The target was an ABM domain-containing protein.

Target sequence: MITEVVQVDIKPGQEKDFEQAVEMAQSIFKRSKGWKSLEIHRSIEKPSRYRLFIKWETLESHTVDFREGPNFTEWRALVGPYFAAPPEVEHMTAIGKF

Starting binder sequence: SVSRPELGLSRREQRQLIAMWKRSIRAIRRAMRETKAEIRRLKRAVADGSAPDADATRREIRYYQRLYRQLQQDARFLKRIVREN

Here is the predicted structure of the unmutated complex.
């Protein structure tokens, strides 16, 4: 299991519309092979900045099955117009739970 | 909890979903206009020598050109979804 970490900066004044679009997009992720969970966090210090923590069964569940499929196209169409800049994406593995 | 937009929806929920897709299409159209304006601005900066790093600016132009084409495709995709629902 891996964690996809996405940092996005949202166009000022469009944060509520972005949050609503992510809420609508839940069904897209639920239909996506290998998807496990999604959390979205809003920065306290930078209120237009968000981080998404998306858990996938495998790296290829995200980078191949989702990223190259129609579900990614739908996700991008729903949320992409709100981005002030290109998202920053990183994949991580858990090294411990305390 | 997860909602599925096309199943078990009341008439009110269906209207809200359609309205959200339409709002995203409008956001895409706005993003397309902004992207085109930025491409024009960057091209002018290269042409008139005011770009501090012309090669970096040309790379940025290519990025925005790709973004514009992607936004067009996404708008067509959402318009089809709206038409089908």

Every structure here was a computed model of the binder with its target, and every binding outcome was predicted from those models rather than measured.

Once Q70F was made, the binder was predicted to grip the target more loosely than the starting design, which remained the reference. Binder Q70, in helix 2, had rested against target R76, whereas the variant could not be placed on the target with confidence. A flexible, polar glutamine may have suited this charged neighbour better than a rigid, nonpolar ring.

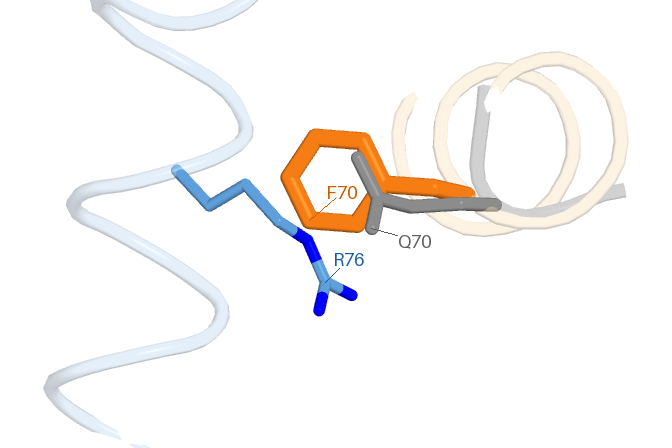
Q70F beside target R76, with the variant overlaid on the earlier pose, the old side chain gray, the new one orange and the target residue blue. The close-ups each come from a single predicted structure, whose polar contacts are dashed; the description keeps to bonds found in a majority of the models.

For the L71Y variant, the predicted affinity improved greatly. The leucine, in binder helix 2, had made no consistent contact, but the tyrosine lay against target P81. Aromatic rings often pack well on proline, and the longer side chain probably reached a surface that leucine could not. This variant became the reference.

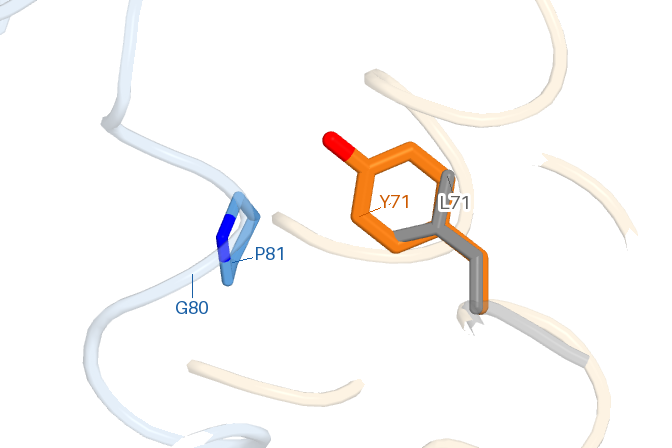
L71Y with target G80 and P81.

Relative to the reference, R23Y+D74M was predicted to be highly detrimental to binding. In binder helix 1, R23 had formed a hydrogen bond with target Q20. In helix 2, D74 had formed a salt bridge with target R76 and touched A77. The variant had no reliable bound arrangement and was set aside. Methionine cannot replace an acid in a salt bridge, a plausible cost, although the two substitutions were not tested separately.

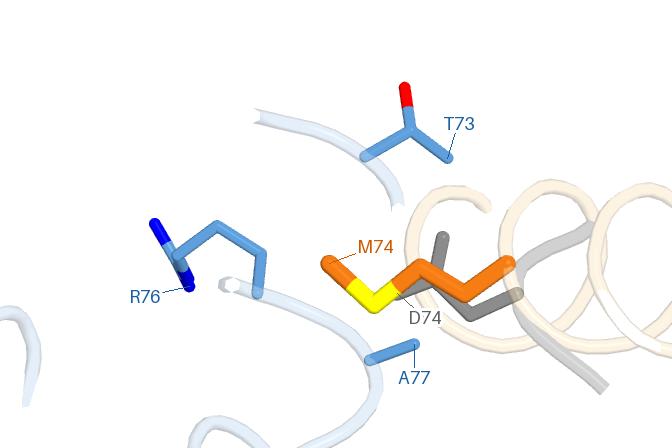
D74M with target T73, R76 and A77.

When Y63L was introduced, modelled binding weakened sharply, so the reference was kept. Binder Y63, in helix 2, had packed against P86 in a target loop, and leucine made no lasting contact there. The smaller side chain apparently could not stand in for this second pairing of tyrosine with proline.

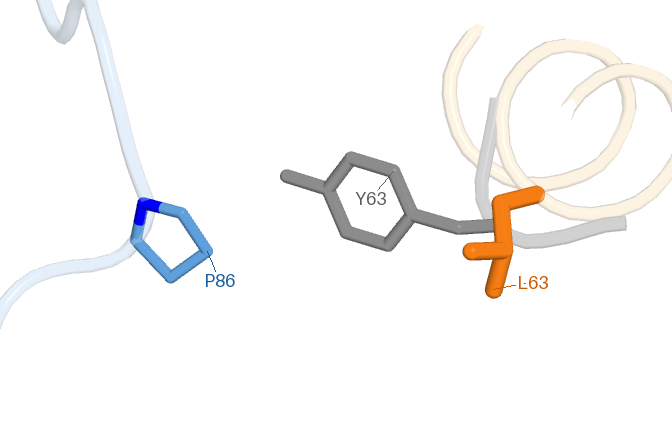
Y63L beside target P86.

With L17P+R30P in place, the binder was expected to hold the target more loosely than the reference did. Binder L17 had only grazed target M24 and S27, and binder R30 had grazed target Q14. The new P17 packed against target M24, while P30 had no steady partner. Elsewhere, binder W21 lost its hydrogen bond to target E74, and binder A31 lost contact with target P81. Proline lacks the backbone hydrogen that a helix relies on, so placing two in helix 1 may have distorted it. Neither was kept.

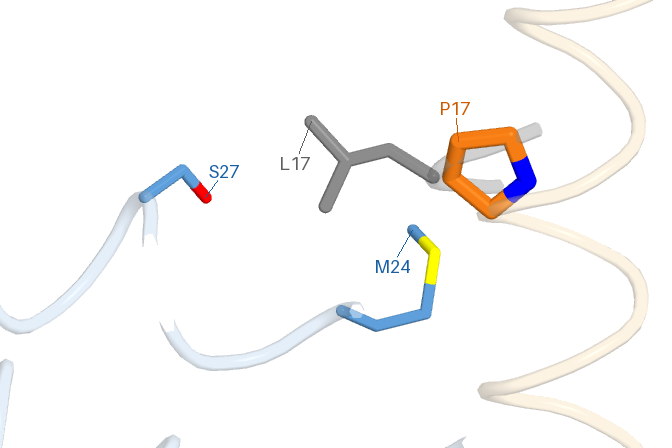
L17P with target M24 and S27.

For A27F+I28A, the computed affinity declined steeply. Both positions in binder helix 1 had contacted target P81, and A27 had also met target Y82. The variant gave no dependable model of the complex and was dropped. Phenylalanine may have crowded a space suited to a methyl group, while shortening the isoleucine may have removed useful nonpolar packing. Either or both could have been responsible.

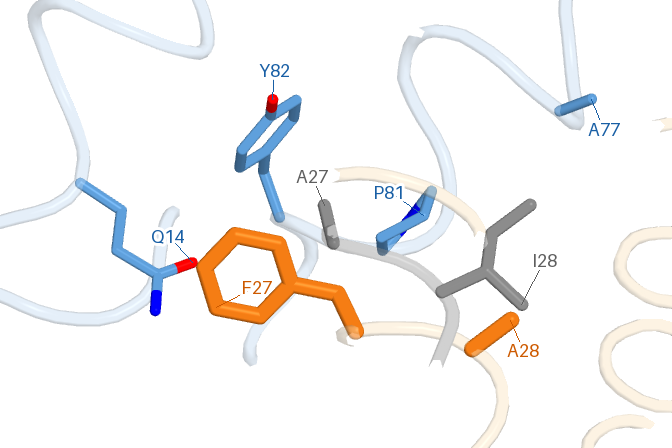
A27F+I28A with target Q14, A77, P81 and Y82.

Q70M+F77V was predicted to be very harmful to binding, leaving the reference unchanged. Along binder helix 2, Q70 had lain against target R76, and F77 had covered target T73 and E74. The variant's placement was too uncertain to assign new contacts. Valine offers less surface than phenylalanine and is less comfortable in a helix, but the change at position 70 could also have contributed.

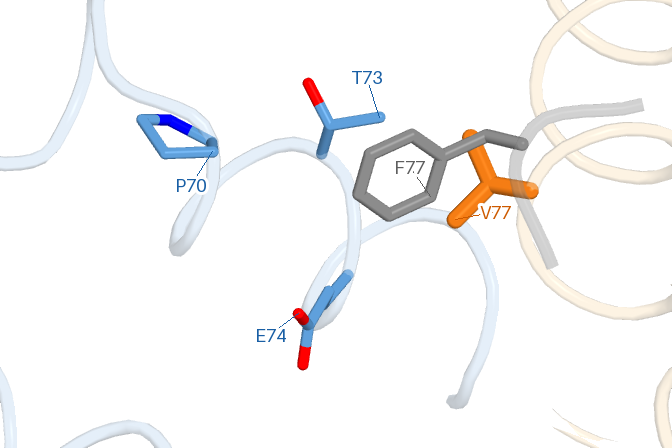
F77V with target P70, T73 and E74.

When E34D+Y63R was introduced, predicted binding weakened, and the pair was not retained. Binder E34, in helix 1, had formed a salt bridge with target K11. Aspartate kept the charge but lost the bridge, perhaps because it is one carbon shorter. Arginine at binder position 63 likewise failed to maintain the tyrosine's contact with target P86. The contacts did not explain why this pair cost less than Y63L alone.

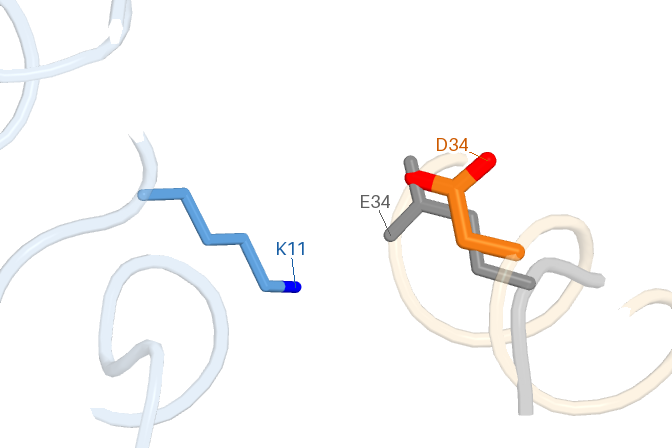
E34D beside target K11.

Once M20Y+A27W was made, the modelled grip was far looser than that of the reference, which stayed in place. In binder helix 1, M20 had sat against target M24, and A27 against target P81 and Y82. No trustworthy binding geometry emerged with the two aromatic replacements. Excess bulk on a closely fitting helix face was a reasonable inference, consistent with A27F+I28A, though neither variant isolated position 27.

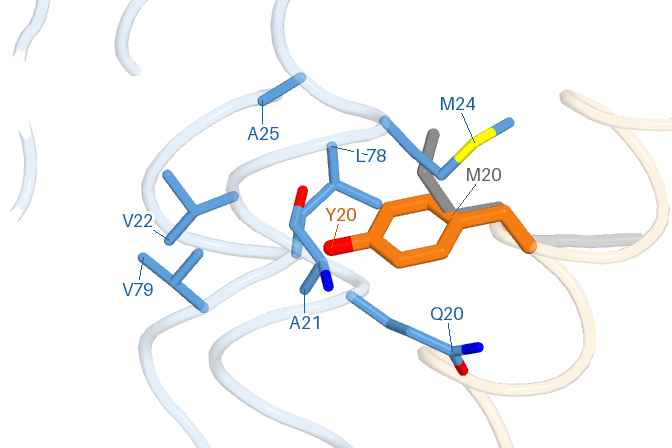
M20Y overlaid on the earlier pose, among target residues including A21, M24 and L78.

For the Q16F+I28Y variant, the predicted affinity fell substantially. In binder helix 1, Q16 had only brushed target M24, while I28 had packed against target P81. The variant could not be positioned reliably and was discarded. Tyrosine may have been too large at position 28, although Q16F could have shared the blame. A nearby proline was evidently no guarantee that an aromatic ring would help.

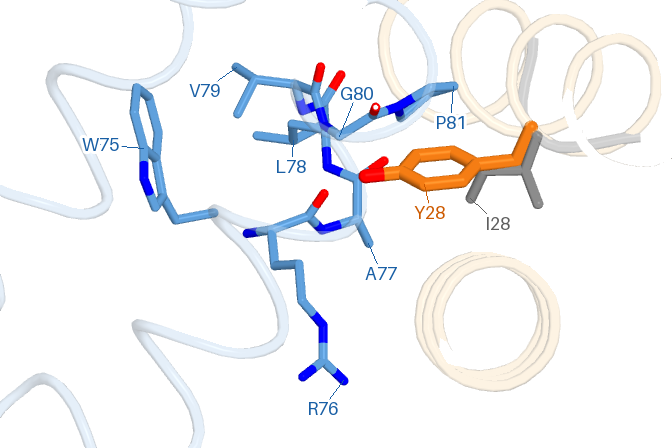
I28Y overlaid on the earlier pose, with target residues W75 through P81.

Relative to the reference, E6L+I81L was predicted to be highly beneficial for binding. Binder E6, in a loop, had marginal contact with target R31, and its replacement had no steady contact. In binder helix 2, both isoleucine and leucine at position 81 packed against target E74. Binder F77 gained contact with target P70, while hydrogen bonds were lost from binder R23 to target Q20 and from binder S24 to the backbone of target L78. Leucine favors helices more than isoleucine does and may have seated this end of helix 2 better, but the contacts did not clearly account for so large a gain or assign it to either substitution. Both passed into the new reference.

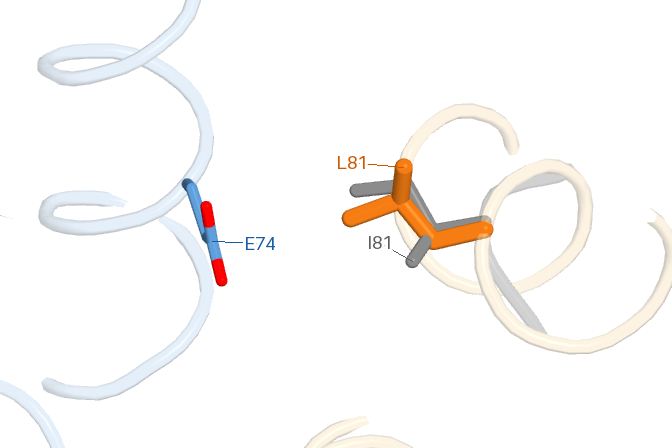
I81L beside target E74.

When V2R+E34I was introduced, computed binding weakened, so neither substitution was carried forward. Binder V2, in a loop, had lightly touched target R31 and N71, and arginine found no regular partner. Isoleucine at binder position 34 removed the salt bridge to target K11, and binder A31 also lost its packing on target P81. Together with E34D+Y63R, this suggested that both the charge and the reach of glutamate mattered, though each variant carried a second change.

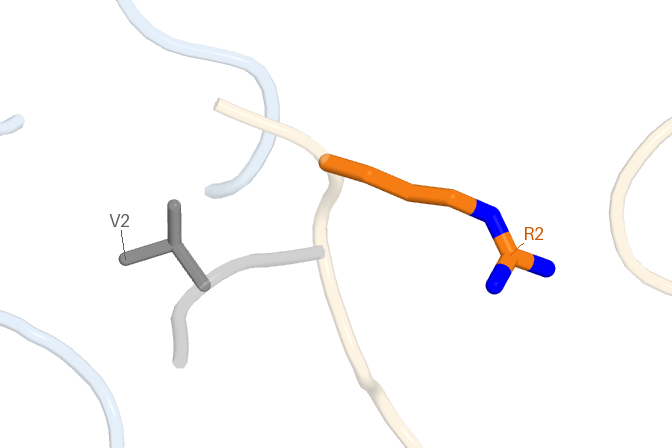
V2R with the old binder overlaid on the new pose and no target residue near enough to draw.

With V2L made, the binder was predicted to grip the target about as tightly as the reference, which was retained. The valine's faint contacts with target R31 and N71 gave way to no consistent contact at all. This loop position therefore seemed to contribute little to the interface.

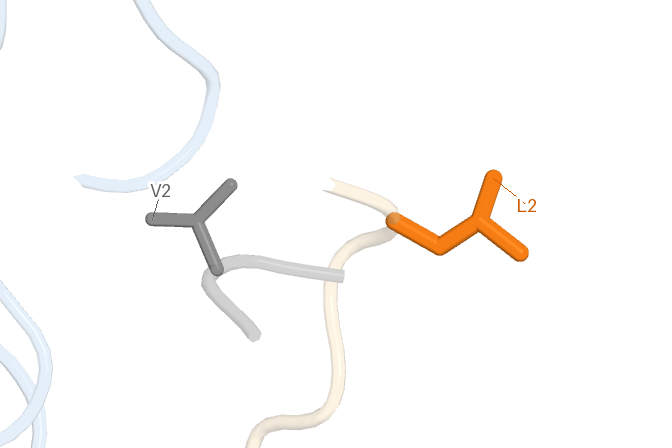
V2L with the old binder superposed on the new pose and no target residue within drawing range.

For S24Y, the modelled affinity dropped sharply, and serine stayed. Binder S24, in helix 1, had made only glancing contact with target A77, L78 and P81, yet the tyrosine variant had no convincing bound position. The serine probably occupied a tight space between the proteins, where light contact did not mean room for a large ring.

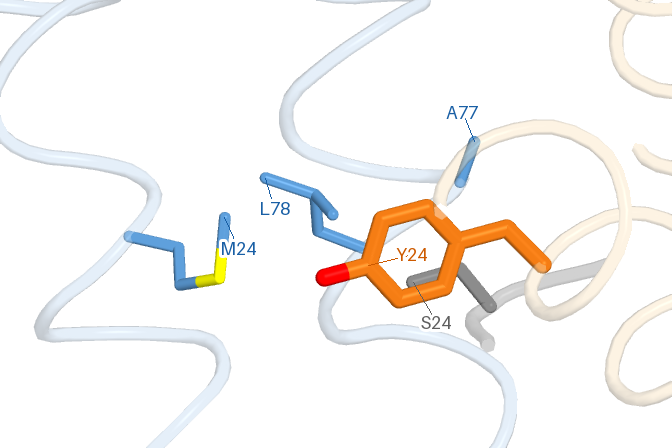
S24Y with target M24, A77 and L78.

Y71W was predicted to be detrimental to binding relative to the reference. By this stage binder Y71 only skimmed target G80 and P81. Tryptophan packed against both, and binder S24 regained its hydrogen bond to the backbone of target L78. These added contacts did not explain the decline, which was a caution against equating more contact with tighter binding. Tyrosine was kept.

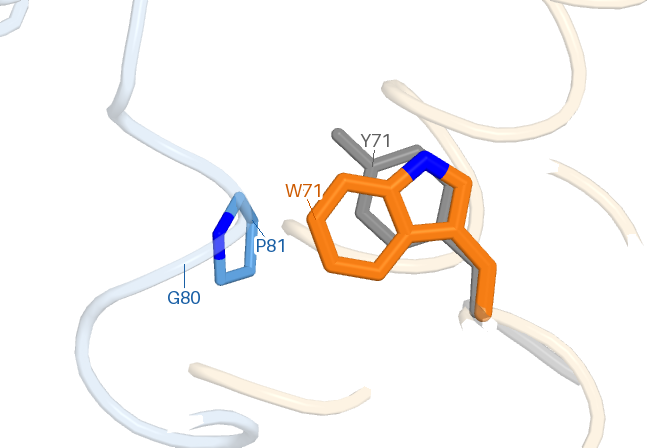
Y71W with target G80 and P81.

When Y71N+F77N was introduced, predicted binding weakened greatly, and the variant was rejected. Binder N71 had no stable contact, and N77 merely brushed target T73, where phenylalanine had covered target P70, T73 and E74. Binder W21 and L81 both lost their contacts with target E74. Binder M20 gained packing on target Y82, and the hydrogen bonds from binder R23 and S24 returned. These gains apparently could not make up for exchanging two broad aromatic surfaces for small polar amides.

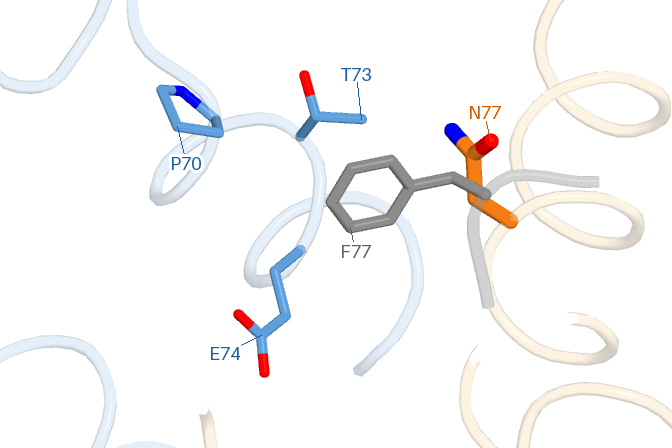
F77N with target P70, T73 and E74.

Once L17M+R23K was made, the binder was expected to grip the target more tightly than the reference did. In binder helix 1, M17 packed against target M24, as leucine had in the reference. Binder R23 had by then no steady contact, whereas K23 lay against target D17, formed a salt bridge with it and hydrogen bonded to target Q20. These polar contacts offered the more visible explanation, but flexible methionine may also have fitted better. The pair was carried forward together.

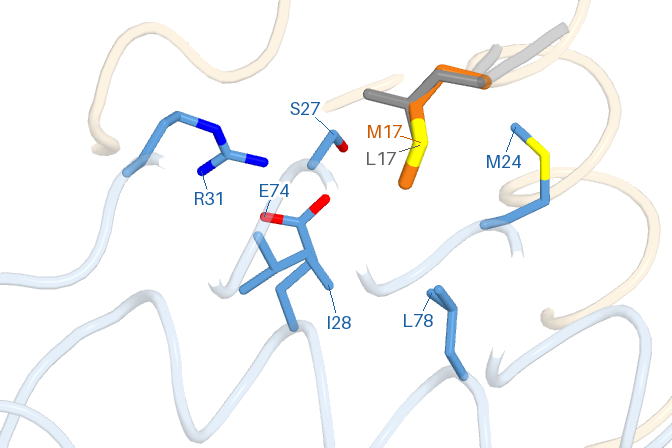
L17M among target residues including M24, S27 and L78.

For Q16W+Y71N, the predicted affinity declined, and the reference stood. Tryptophan at binder position 16 only grazed target M24, as glutamine had, so its extra bulk added little contact. Asparagine at binder position 71 gave up the tyrosine's light contact with target G80 and P81, and binder M20 lost its packing on target L78. This again fitted a preference for tyrosine at position 71, without excluding a cost from Q16W.

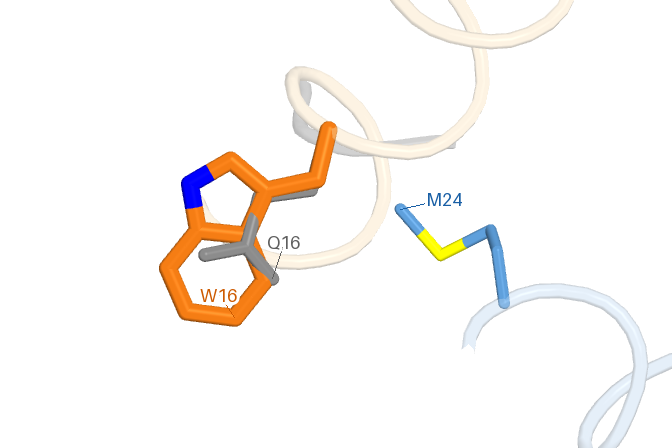
Q16W beside target M24.

The best design overall carried E6L+L17M+R23K+L71Y+I81L. It had a confidently modelled interface and was predicted to bind far better than the starting design.

Final binder sequence: SVSRPLLGLSRREQRQMIAMWKKSIRAIRRAMRETKAEIRRLKRAVADGSAPDADATRREIRYYQRLYRQYQQDARFLKRLVREN

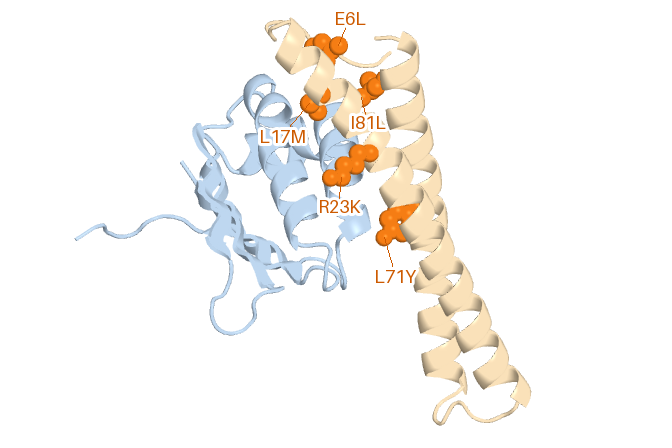
The whole final complex, with the target pale blue, the binder pale orange and the side chains that differ from the start as orange spheres.

Taken together, the predictions favored two binder helices presenting a closely fitted, largely nonpolar face to the target. On helix 1, flexible M17 and M20 covered target M24, with M20 also reaching target A21 and L78. Small S24 sat against target L78, while A27, I28 and A31 gathered around target P81. On helix 2, the clearest preferences were for tyrosine at position 63, against target P86, and at position 71, near target P81, where it outperformed both leucine and tryptophan despite only light contact in the later models. Aromatic F77 spanned target P70, T73 and E74, and binder leucines 78 and 81 met target A77 and E74, respectively.

Around this packing, the favored design matched the target's polar groups. Binder K23 paired with target D17 and Q20, binder E34 with target K11, and binder D74 and Q70 with target R76, while binder W21 hydrogen bonded to target E74.

The predictions argued against large rings at binder positions 24 and 70 and against leucine at 63. Less certainly, because the substitutions came in pairs, they also disfavored aromatic bulk at binder positions 20, 27 and 28, prolines within helix 1, small replacements for F77, and changes that broke the salt bridges of E34 or D74.